# A minibinder for ribosome-recycling factor

The target is ribosome-recycling factor from Gammaproteobacteria.

Target sequence: MELIDEIKDDADVRMGKSLQALHDAFARIRTGRAHPSLLNSVRVPYYGADTPIQQVATITVEEGRTLVISPWEKKMLPEIEKALLRRDRGLTPAASADVVRLPLPPLSEENRRDLTRQARHEAEHTRVAMRNVRRDAIHDVRDFLKEKEITEDDAFKAEGEIQKITDDHIQEVDEALQRKEADLLEI

Starting binder, 68 residues: SKEPIRRKYETQLAYIQRDLPIDQADLAAVQASGIDSPIVRAEIARLKRDIASAKRRIVSVKSILANL

Predicted starting complex, target first:
């Protein structure tokens, strides 16, 4: 009883770690949606020093696809616009009196397909990892049965419970992929 | 008597027959994904080996049981 609970808890923890790694990997896959972190690497000259843009401006999102960059000092607007163009000449920053608006271009069809394939690769690798955790857990249950630490009925029940834990985690992977694919399609 | 020997092989057969359909379902799922990577190729190869081994072992154990 306590031995089987430890095996199940270990499997649940290990599969949960695989699922978290998948969520982290998906967060790194750019969608067509704007987020201020897209500008994390942008630096602007400020009093003679290259300064992260977040330190000289507030960055917000407008309508999901446009970054609105509101500098603390309006005189920074030209430098912010130049830094954005220097980073990526395909960007179309639009400065007004108080802000720079940066509409993100939609993902190309080719880019969208590439990112979808990447998401599917990550998901399948995660499912493989979870199946390996299941196999390890079942092996441990059968070792306890061989050593007569548990009964055949205990082992049969434990293996079913481990399969359920696995199925539940795989379902979470499937749902995460479905959400990521939908996000990529909404460009 | 042969009863302990029979029970040993019956137990082995039960585990193999429980594992085989699980491995077959895993193989079908990973193949259906259409993913080609070193990790997925290694998983497919392992599953194919385990399935082939299970099928050979089922035949062997059933033959032993039939001759007890």
């Amino acid at each position: 009883m306590e031995l089987i609970d430890e095996i199940k808890d270990d499997a649940d923890v290990r599969m949960g770690k695989s699922l978290q790694a998948l969520h982290d990997a998906f967060a790194r896959i750019r969608t067509g949606r704007a987020h201020p972190s897209l500008l994390n690497s942008v630096r602007v000259p400020y009093y003679g020093a290259d300064t992260p843009i977040q330190q000289v401006a507030t960055i917000t999102v407008e309508e999901g696809r446009t970054l609105v960059i509101s500098p603390w000092e309006k005189k920074m607007l030209p430098e912010i616009e130049k830094a954005l163009l220097r980073r990526d000449r395909g960007l179309t920053p639009a400065a007004s009196a108080d802000v720079v608006r940066l509409p993100l271009p939609p993902l190309s069809e080719e880019n969208r397909r590439d990112l979808t394939r990447q998401a599917r690769h990550e998901a399948e690798h995660t499912r493989v990892a979870m199946r390996n955790v299941r196999r390890d857990a079942i092996h441990d249950v059968r070792d306890f049965l061989k050593e007569k630490e548990i009964t055949e009925d205990d082992a049969f029940k434990a293996e079913g419970e481990i399969q359920k834990i696995t199925d539940d985690h795989i379902q979470e992977v499937d749902e995460a992929l479905q959400r990521k694919e939908a996000d990529l399609l909404e460009i | 008597s042969k009863e302990p020997i029979r029970r040993k092989y019956e137990t082995q057969l039960a585990y193999i027959q429980r594992d085989l359909p699980i491995d077959q379902a895993d193989l079908a799922a990973v193949q259906a994904s259409g993913i080609d990577s070193p990790i997925v190729r290694a998983e497919i190869a392992r599953l194919k080996r385990d399935i082939a081994s299970a099928k050979r072992r089922i035949v062997s154990v059933k033959s032993i049981l039939a001759n007890l």

All structures here are modeled, and the effects on binding are computed estimates that no experiment has tested.

## The binder's loop and second helix

Where does the Ile35Val mutant land relative to the reference, the best design so far, which for now is the starting binder?

Result: Above it in predicted binding. Ile35, in the loop between the binder's helices, rests against the target's Arg120, His121 and Glu124. Valine is one carbon smaller but keeps these contacts, and the backbone of binder Asp36 gains a hydrogen bond to His121. The smaller side chain may let the loop settle closer to the target. This mutant becomes the reference.

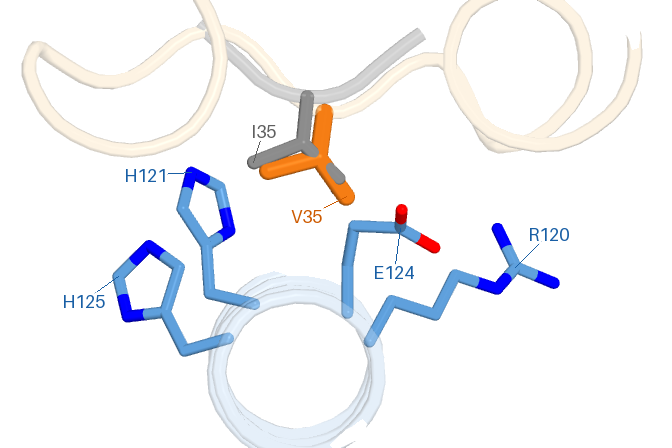
Ile35Val near the target's Arg120, His121, Glu124 and His125, with the old side chain gray, the new one orange and target residues blue. Here and below, any dashes link polar atoms that lie close in one sampled model; the description keeps to bonds found in a majority of the models.

How does the Arg46Gln mutant fare against the target, compared with the reference?

Result: About equally, by prediction. Arg46, on the second helix, lies against the target's Arg135, putting like charges together. Neutral glutamine removes that repulsion but only grazes Arg135. Elsewhere, binder Tyr15 trades its packing on Arg142 and Leu145 for hydrogen bonds to the target's backbone, Ile22 gains contact with Gln163, and Arg7 loses its salt bridge to Glu152. Gains and losses seem to cancel, and the reference stays.

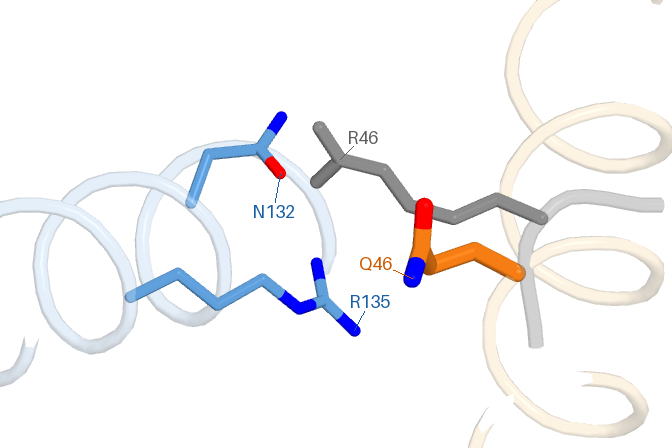
Arg46Gln beside the target's Asn132 and Arg135.

## Contacts from both helices

Tighter or looser binding after Tyr15Arg/Arg18Ile/Asp19Ser/Glu43Pro?

Result: Far looser, in prediction, and the binder finds no dependable placement. In the reference, first-helix residues Tyr15 and Asp19 meet the target's Arg142, while Arg18 lies on Phe156. On the second helix, Glu43 covers Val128 and pairs with Arg135. The mutations remove these salt bridges, bring positive charge toward Arg142 and put a proline inside a helix. Any of these could be costly, and the reference is unchanged.

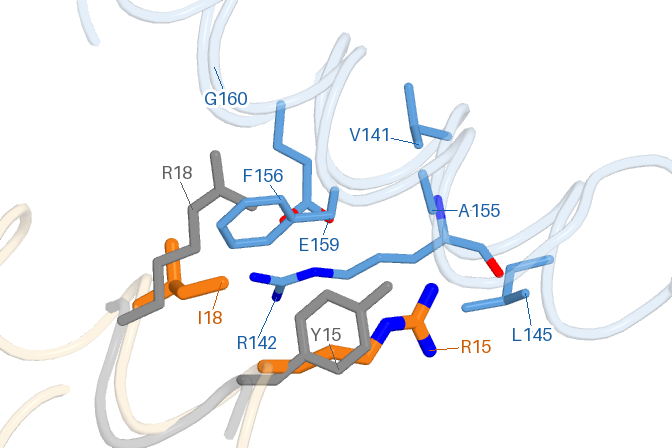
Tyr15Arg and Arg18Ile with the surrounding target residues, including Arg142, Leu145, Phe156 and Glu159.

Does Asp26Gly/Ser37Ala/Glu43Ala/Arg46Glu hurt or help binding?

Result: It is predicted to hurt badly, leaving no convincing complex. Asp26, on the first helix, normally forms salt bridges with the target's Arg131 and Arg134, and Ser37, in the loop, hydrogen-bonds to His125. The replacements can make neither interaction, and Ala43 cannot pair with Arg135. Glu46 might suit that arginine, but any benefit is hidden among the other changes. The mutant is dropped.

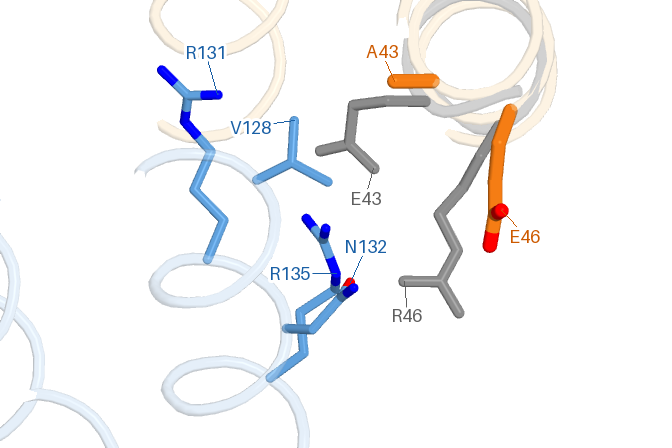
Glu43Ala and Arg46Glu, overlaid on the reference's pose, near the target's Val128, Arg131, Asn132 and Arg135.

Where does the Tyr15Met mutant stand relative to the reference?

Result: Above it, as computed. Tyr15 packs against the target's Arg142 and Leu145, whereas methionine keeps only Arg142. Binder Arg18 also loses a hydrogen bond to the backbone of Phe156 and comes near the like charge of Arg142, so the contacts do not explain the gain. Perhaps a flexible, nonpolar chain fits here more easily than a rigid ring. Met15 joins Val35 in the reference.

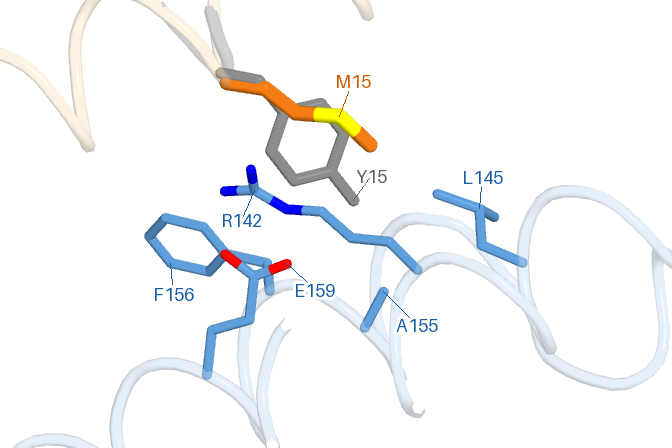
Tyr15Met among the target's Arg142, Leu145, Ala155, Phe156 and Glu159.

How does Arg18Lys/Ser33Asn/Ser37Asn/Glu43Tyr compare with the reference?

Result: It is expected to fare far worse, and its position on the target is uncertain. In the reference, Arg18 lies on the target's Phe156 and pairs with Glu159, and lysine keeps the charge without the flat guanidinium group. Asparagines add bulk where small serines meet Glu124 and His125. Tyr43 puts a large neutral ring where an acid paired with Arg135. The individual costs cannot be separated, and none of these mutations is kept.

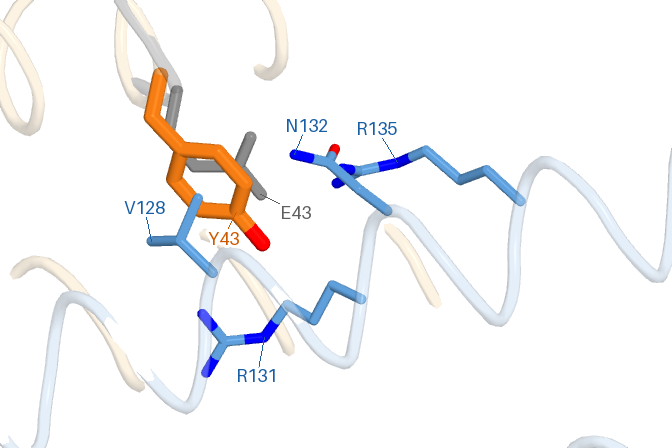
Glu43Tyr, overlaid on the reference's pose, with the target's Val128, Arg131, Asn132 and Arg135.

Is binding tighter or looser with Ile22Val/Asp26Ser/Ala29Glu/Glu43Met?

Result: Much looser, the prediction suggests, with no reliable binding arrangement. Ile22 and Ala29, both on the first helix, make only glancing contact with the target. The likelier costs are at binder positions 26 and 43, where neutral side chains replace the acids serving the target's Arg131, Arg134 and Arg135. A new acid at 29, near Arg131, does not rescue this combination. The reference stands.

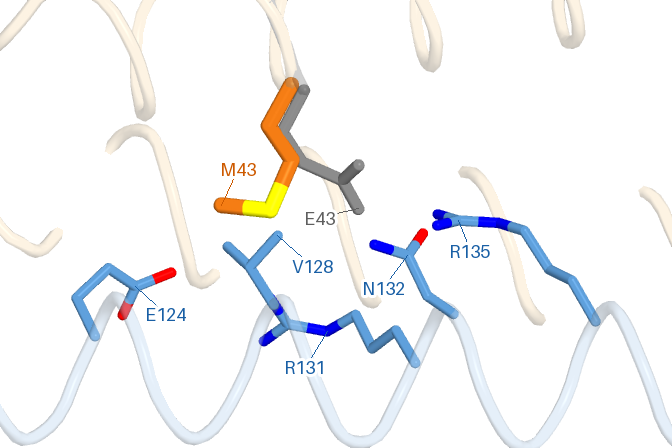
Glu43Met, overlaid on the reference's pose, near the target's Glu124, Val128, Arg131 and Arg135.

## Facing the target's arginine cluster

Does Glu43Asp help or hurt the binder's hold on the target?

Result: It hurts greatly in the model. Aspartate keeps glutamate's contact with the target's Val128 and salt bridge to Arg135, and adds a bridge to Arg131. However, the binder shifts, and its Arg7 and Thr11 lose their bonds to Glu152, while Met15 leaves Arg142. With these neighbors, the shorter acid may reach its partners only by moving the whole binder. The reference keeps Glu43.

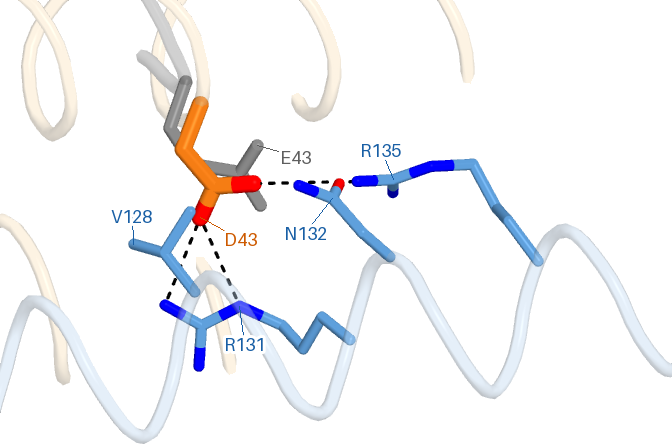
Glu43Asp facing the target's Val128, Arg131, Asn132 and Arg135.

Where does Asp26Glu land relative to the reference?

Result: Far below it in predicted binding, with no trustworthy docked structure. Asp26 packs on the target's Arg131 and forms salt bridges with it and Arg134. Glutamate has the same charge and an extra methylene, so charge alone is not enough. The added length probably places the carboxylate poorly in this version of the binder. Asp26 stays.

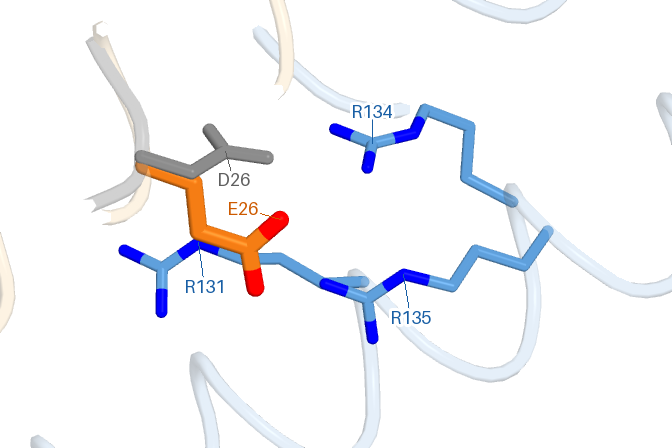
Asp26Glu, overlaid on the reference's pose, beside the target's Arg131, Arg134 and Arg135.

How does the Glu43Val mutant fare next to the reference?

Result: Far worse by prediction, and no clear binding mode emerges. Valine might seem a good partner for the target's Val128, but it cannot replace Glu43's salt bridge to Arg135, and its branched shape is less suited to a helix. Either could contribute to the loss. The reference is again unchanged.

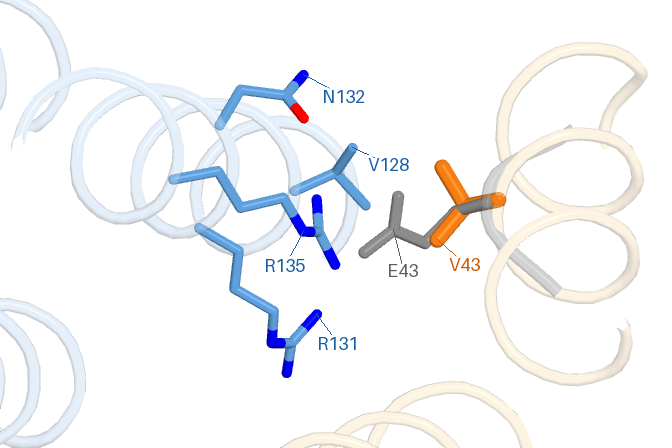
Glu43Val, overlaid on the reference's pose, near the target's Val128, Arg131, Asn132 and Arg135.

Tighter or looser binding after Ile16Ala/Glu43Asp/Arg46Gln/Leu47Ser?

Result: Tighter, according to the model. Asp43 again touches the target's Val128 and pairs with Arg131 and Arg135. Gln46 gives up arginine's hydrogen bond to Asn132 but lies against Arg135 without repelling it. Ser47 hydrogen-bonds to Arg135, which leucine only brushed. Position 16, on the first helix, has no consistent target contact before or after.

The binder contacts lost with Glu43Asp alone are lost here too, but now Lys8 and Gln12 engage the target's Glu152, and Thr11 bonds to Asp153. Glu43Asp was strongly unfavorable alone and Arg46Gln was neutral in an earlier reference, so context matters. Perhaps a smaller, polar, less positive surface around Arg135 accommodates the shorter acid. No single mutation can be credited, and all four enter the reference.

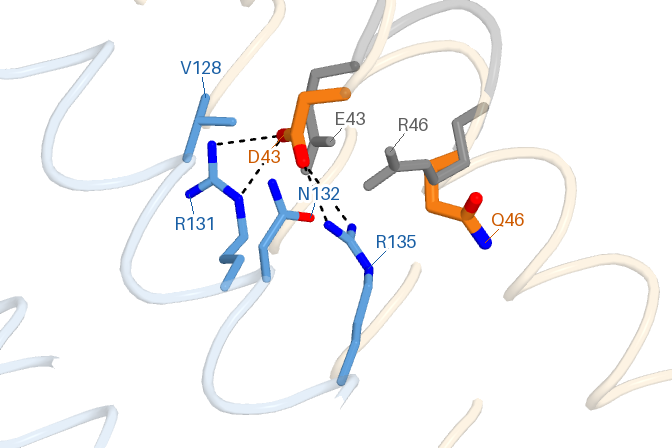
Glu43Asp and Arg46Gln with the target's Val128, Arg131, Asn132 and Arg135.

## The first helix and neighboring contacts

Does Thr11Arg/Ser33Asn/Asp50Glu/Arg57Val hurt or help binding?

Result: It is computed to hurt severely, and the binder's placement becomes unreliable. In the reference, Thr11 fits against the target's Glu152 and Phe156 and bonds to Asp153, while Ser33 touches Glu124. On the second helix, Asp50 pairs with Arg135. All three replacements are larger and may disturb the fit. Val57 removes a positive charge near the target's Arg142, but any relief is masked. The mutant is set aside.

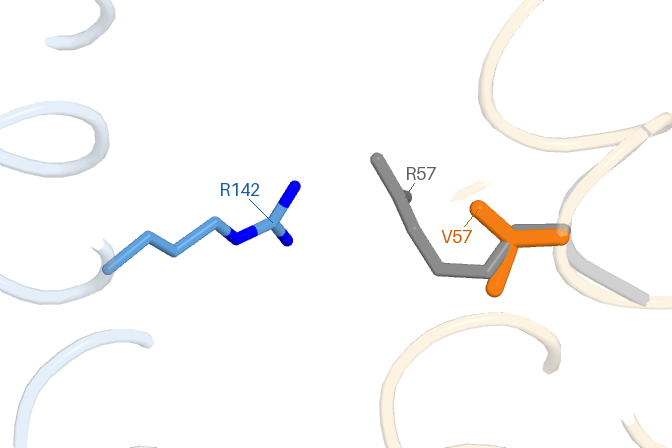
Arg57Val, overlaid on the reference's pose, beside the target's Arg142.

Where does Met15Phe/Asp23Tyr/Asp26Glu/Asp43Asn fall relative to the reference?

Result: Below it in predicted binding. Phe15 keeps methionine's contacts with the target's Ala155 and Phe156 and adds Glu159, while position 23 still only skims Arg134. Glu26 preserves the contacts with Arg131 and Arg134, so this longer acid can be accommodated in some settings.

Asn43 still touches Val128 but, being neutral, loses the salt bridges to Arg131 and Arg135. Binder Arg18 gains a bridge to Glu159 while nearing the like charge of Arg142, and the links from Lys8, Thr11 and Gln12 to Glu152 and Asp153 weaken or vanish. The lost polar contacts plausibly explain the decline, though no mutation is isolated. The reference stays.

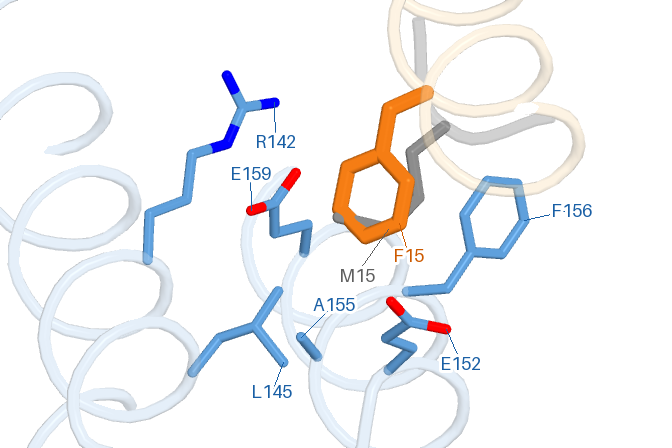
Met15Phe amid the target's Arg142, Leu145, Glu152, Ala155, Phe156 and Glu159.

How does the Ile22Leu mutant fare compared with the reference?

Result: About equally, in the model. Isoleucine and leucine both rest against the target's Gln163. They have the same size and nonpolar character, and the site seems indifferent to where the chain branches. Ile22 is retained.

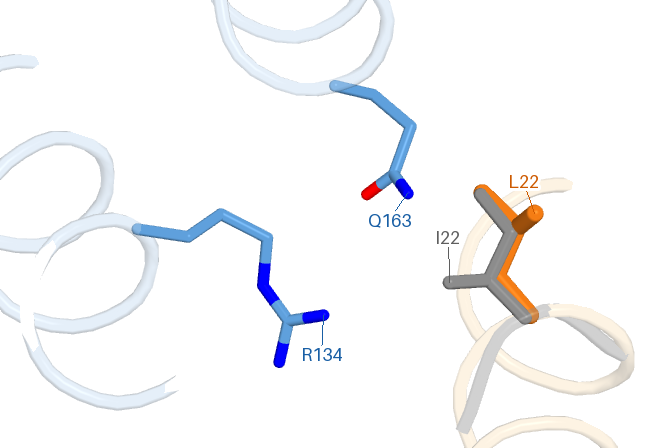
Ile22Leu near the target's Arg134 and Gln163.

Is binding tighter or looser with Thr11Lys?

Result: Neither, really, as predicted. Lysine keeps threonine's packing on the target's Glu152 and Phe156 and turns the hydrogen bond with Asp153 into a salt bridge. The cost of restraining and partly desolvating a long, charged chain may offset the attraction. Thr11 is retained.

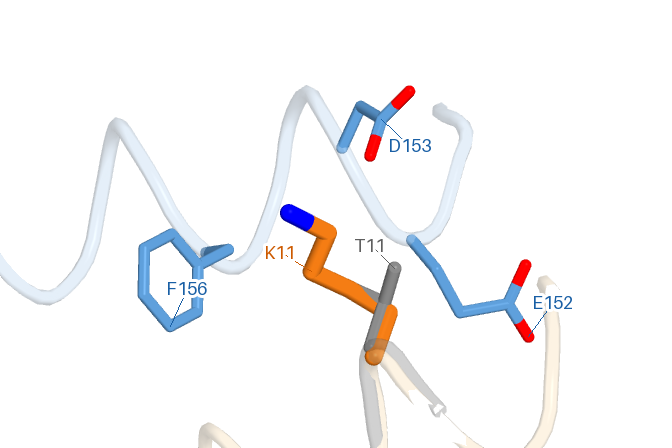
Thr11Lys beside the target's Glu152, Asp153 and Phe156.

## The interface as a whole

The best design is the starting binder with Tyr15Met/Ile16Ala/Ile35Val/Glu43Asp/Arg46Gln/Leu47Ser. It is predicted to bind far better than the start, with a confidently modeled interface.

Final sequence: SKEPIRRKYETQLAMAQRDLPIDQADLAAVQASGVDSPIVRADIAQSKRDIASAKRRIVSVKSILANL

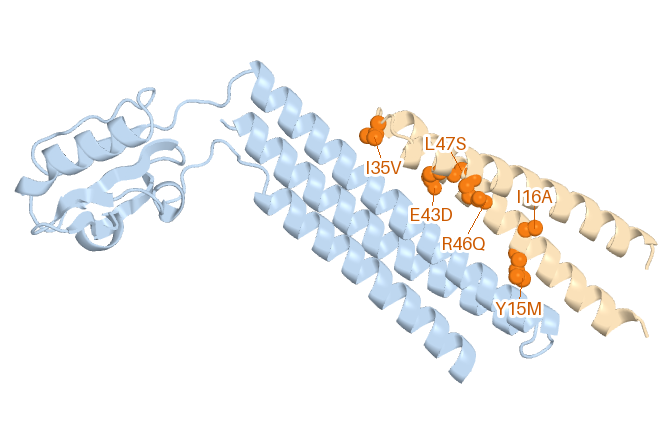
The final complex, with the target pale blue, the binder pale orange and side chains that differ from the start as orange spheres.

The predictions favor well-placed acids facing the target's Arg131, Arg134 and Arg135. Binder Asp26 serves Arg134, Asp43 serves Arg131 and Arg135, and Asp50 also pairs with Arg135. Aspartate at 43 is favored only in company with Ala16, Gln46 and Ser47, the last two giving Arg135 neutral, polar neighbors.

In and around the loop, the favored design has compact side chains, with Val35 against the target's His121 and Glu124, Ser33 at Glu124 and Ser37 bonding to His125. Nearby, binder Ile39 covers His125 and Val128.

On the first helix, the models favor flexible, nonpolar Met15, which ends up against the target's Ala155 and Phe156. Binder Arg18 also lies on Phe156, Asp19 pairs with Arg142, and polar residues at 8, 11 and 12 meet Glu152 and Asp153. Position 11 accepts threonine or lysine, and position 22 isoleucine or leucine.

The predictions argue against giving up the acid at 43, since every such mutant fares worse, and against any unaccompanied change of acid length at 26 or 43. This target appears to need charges with the proper reach, supported by neighbors that keep both binder helices in contact.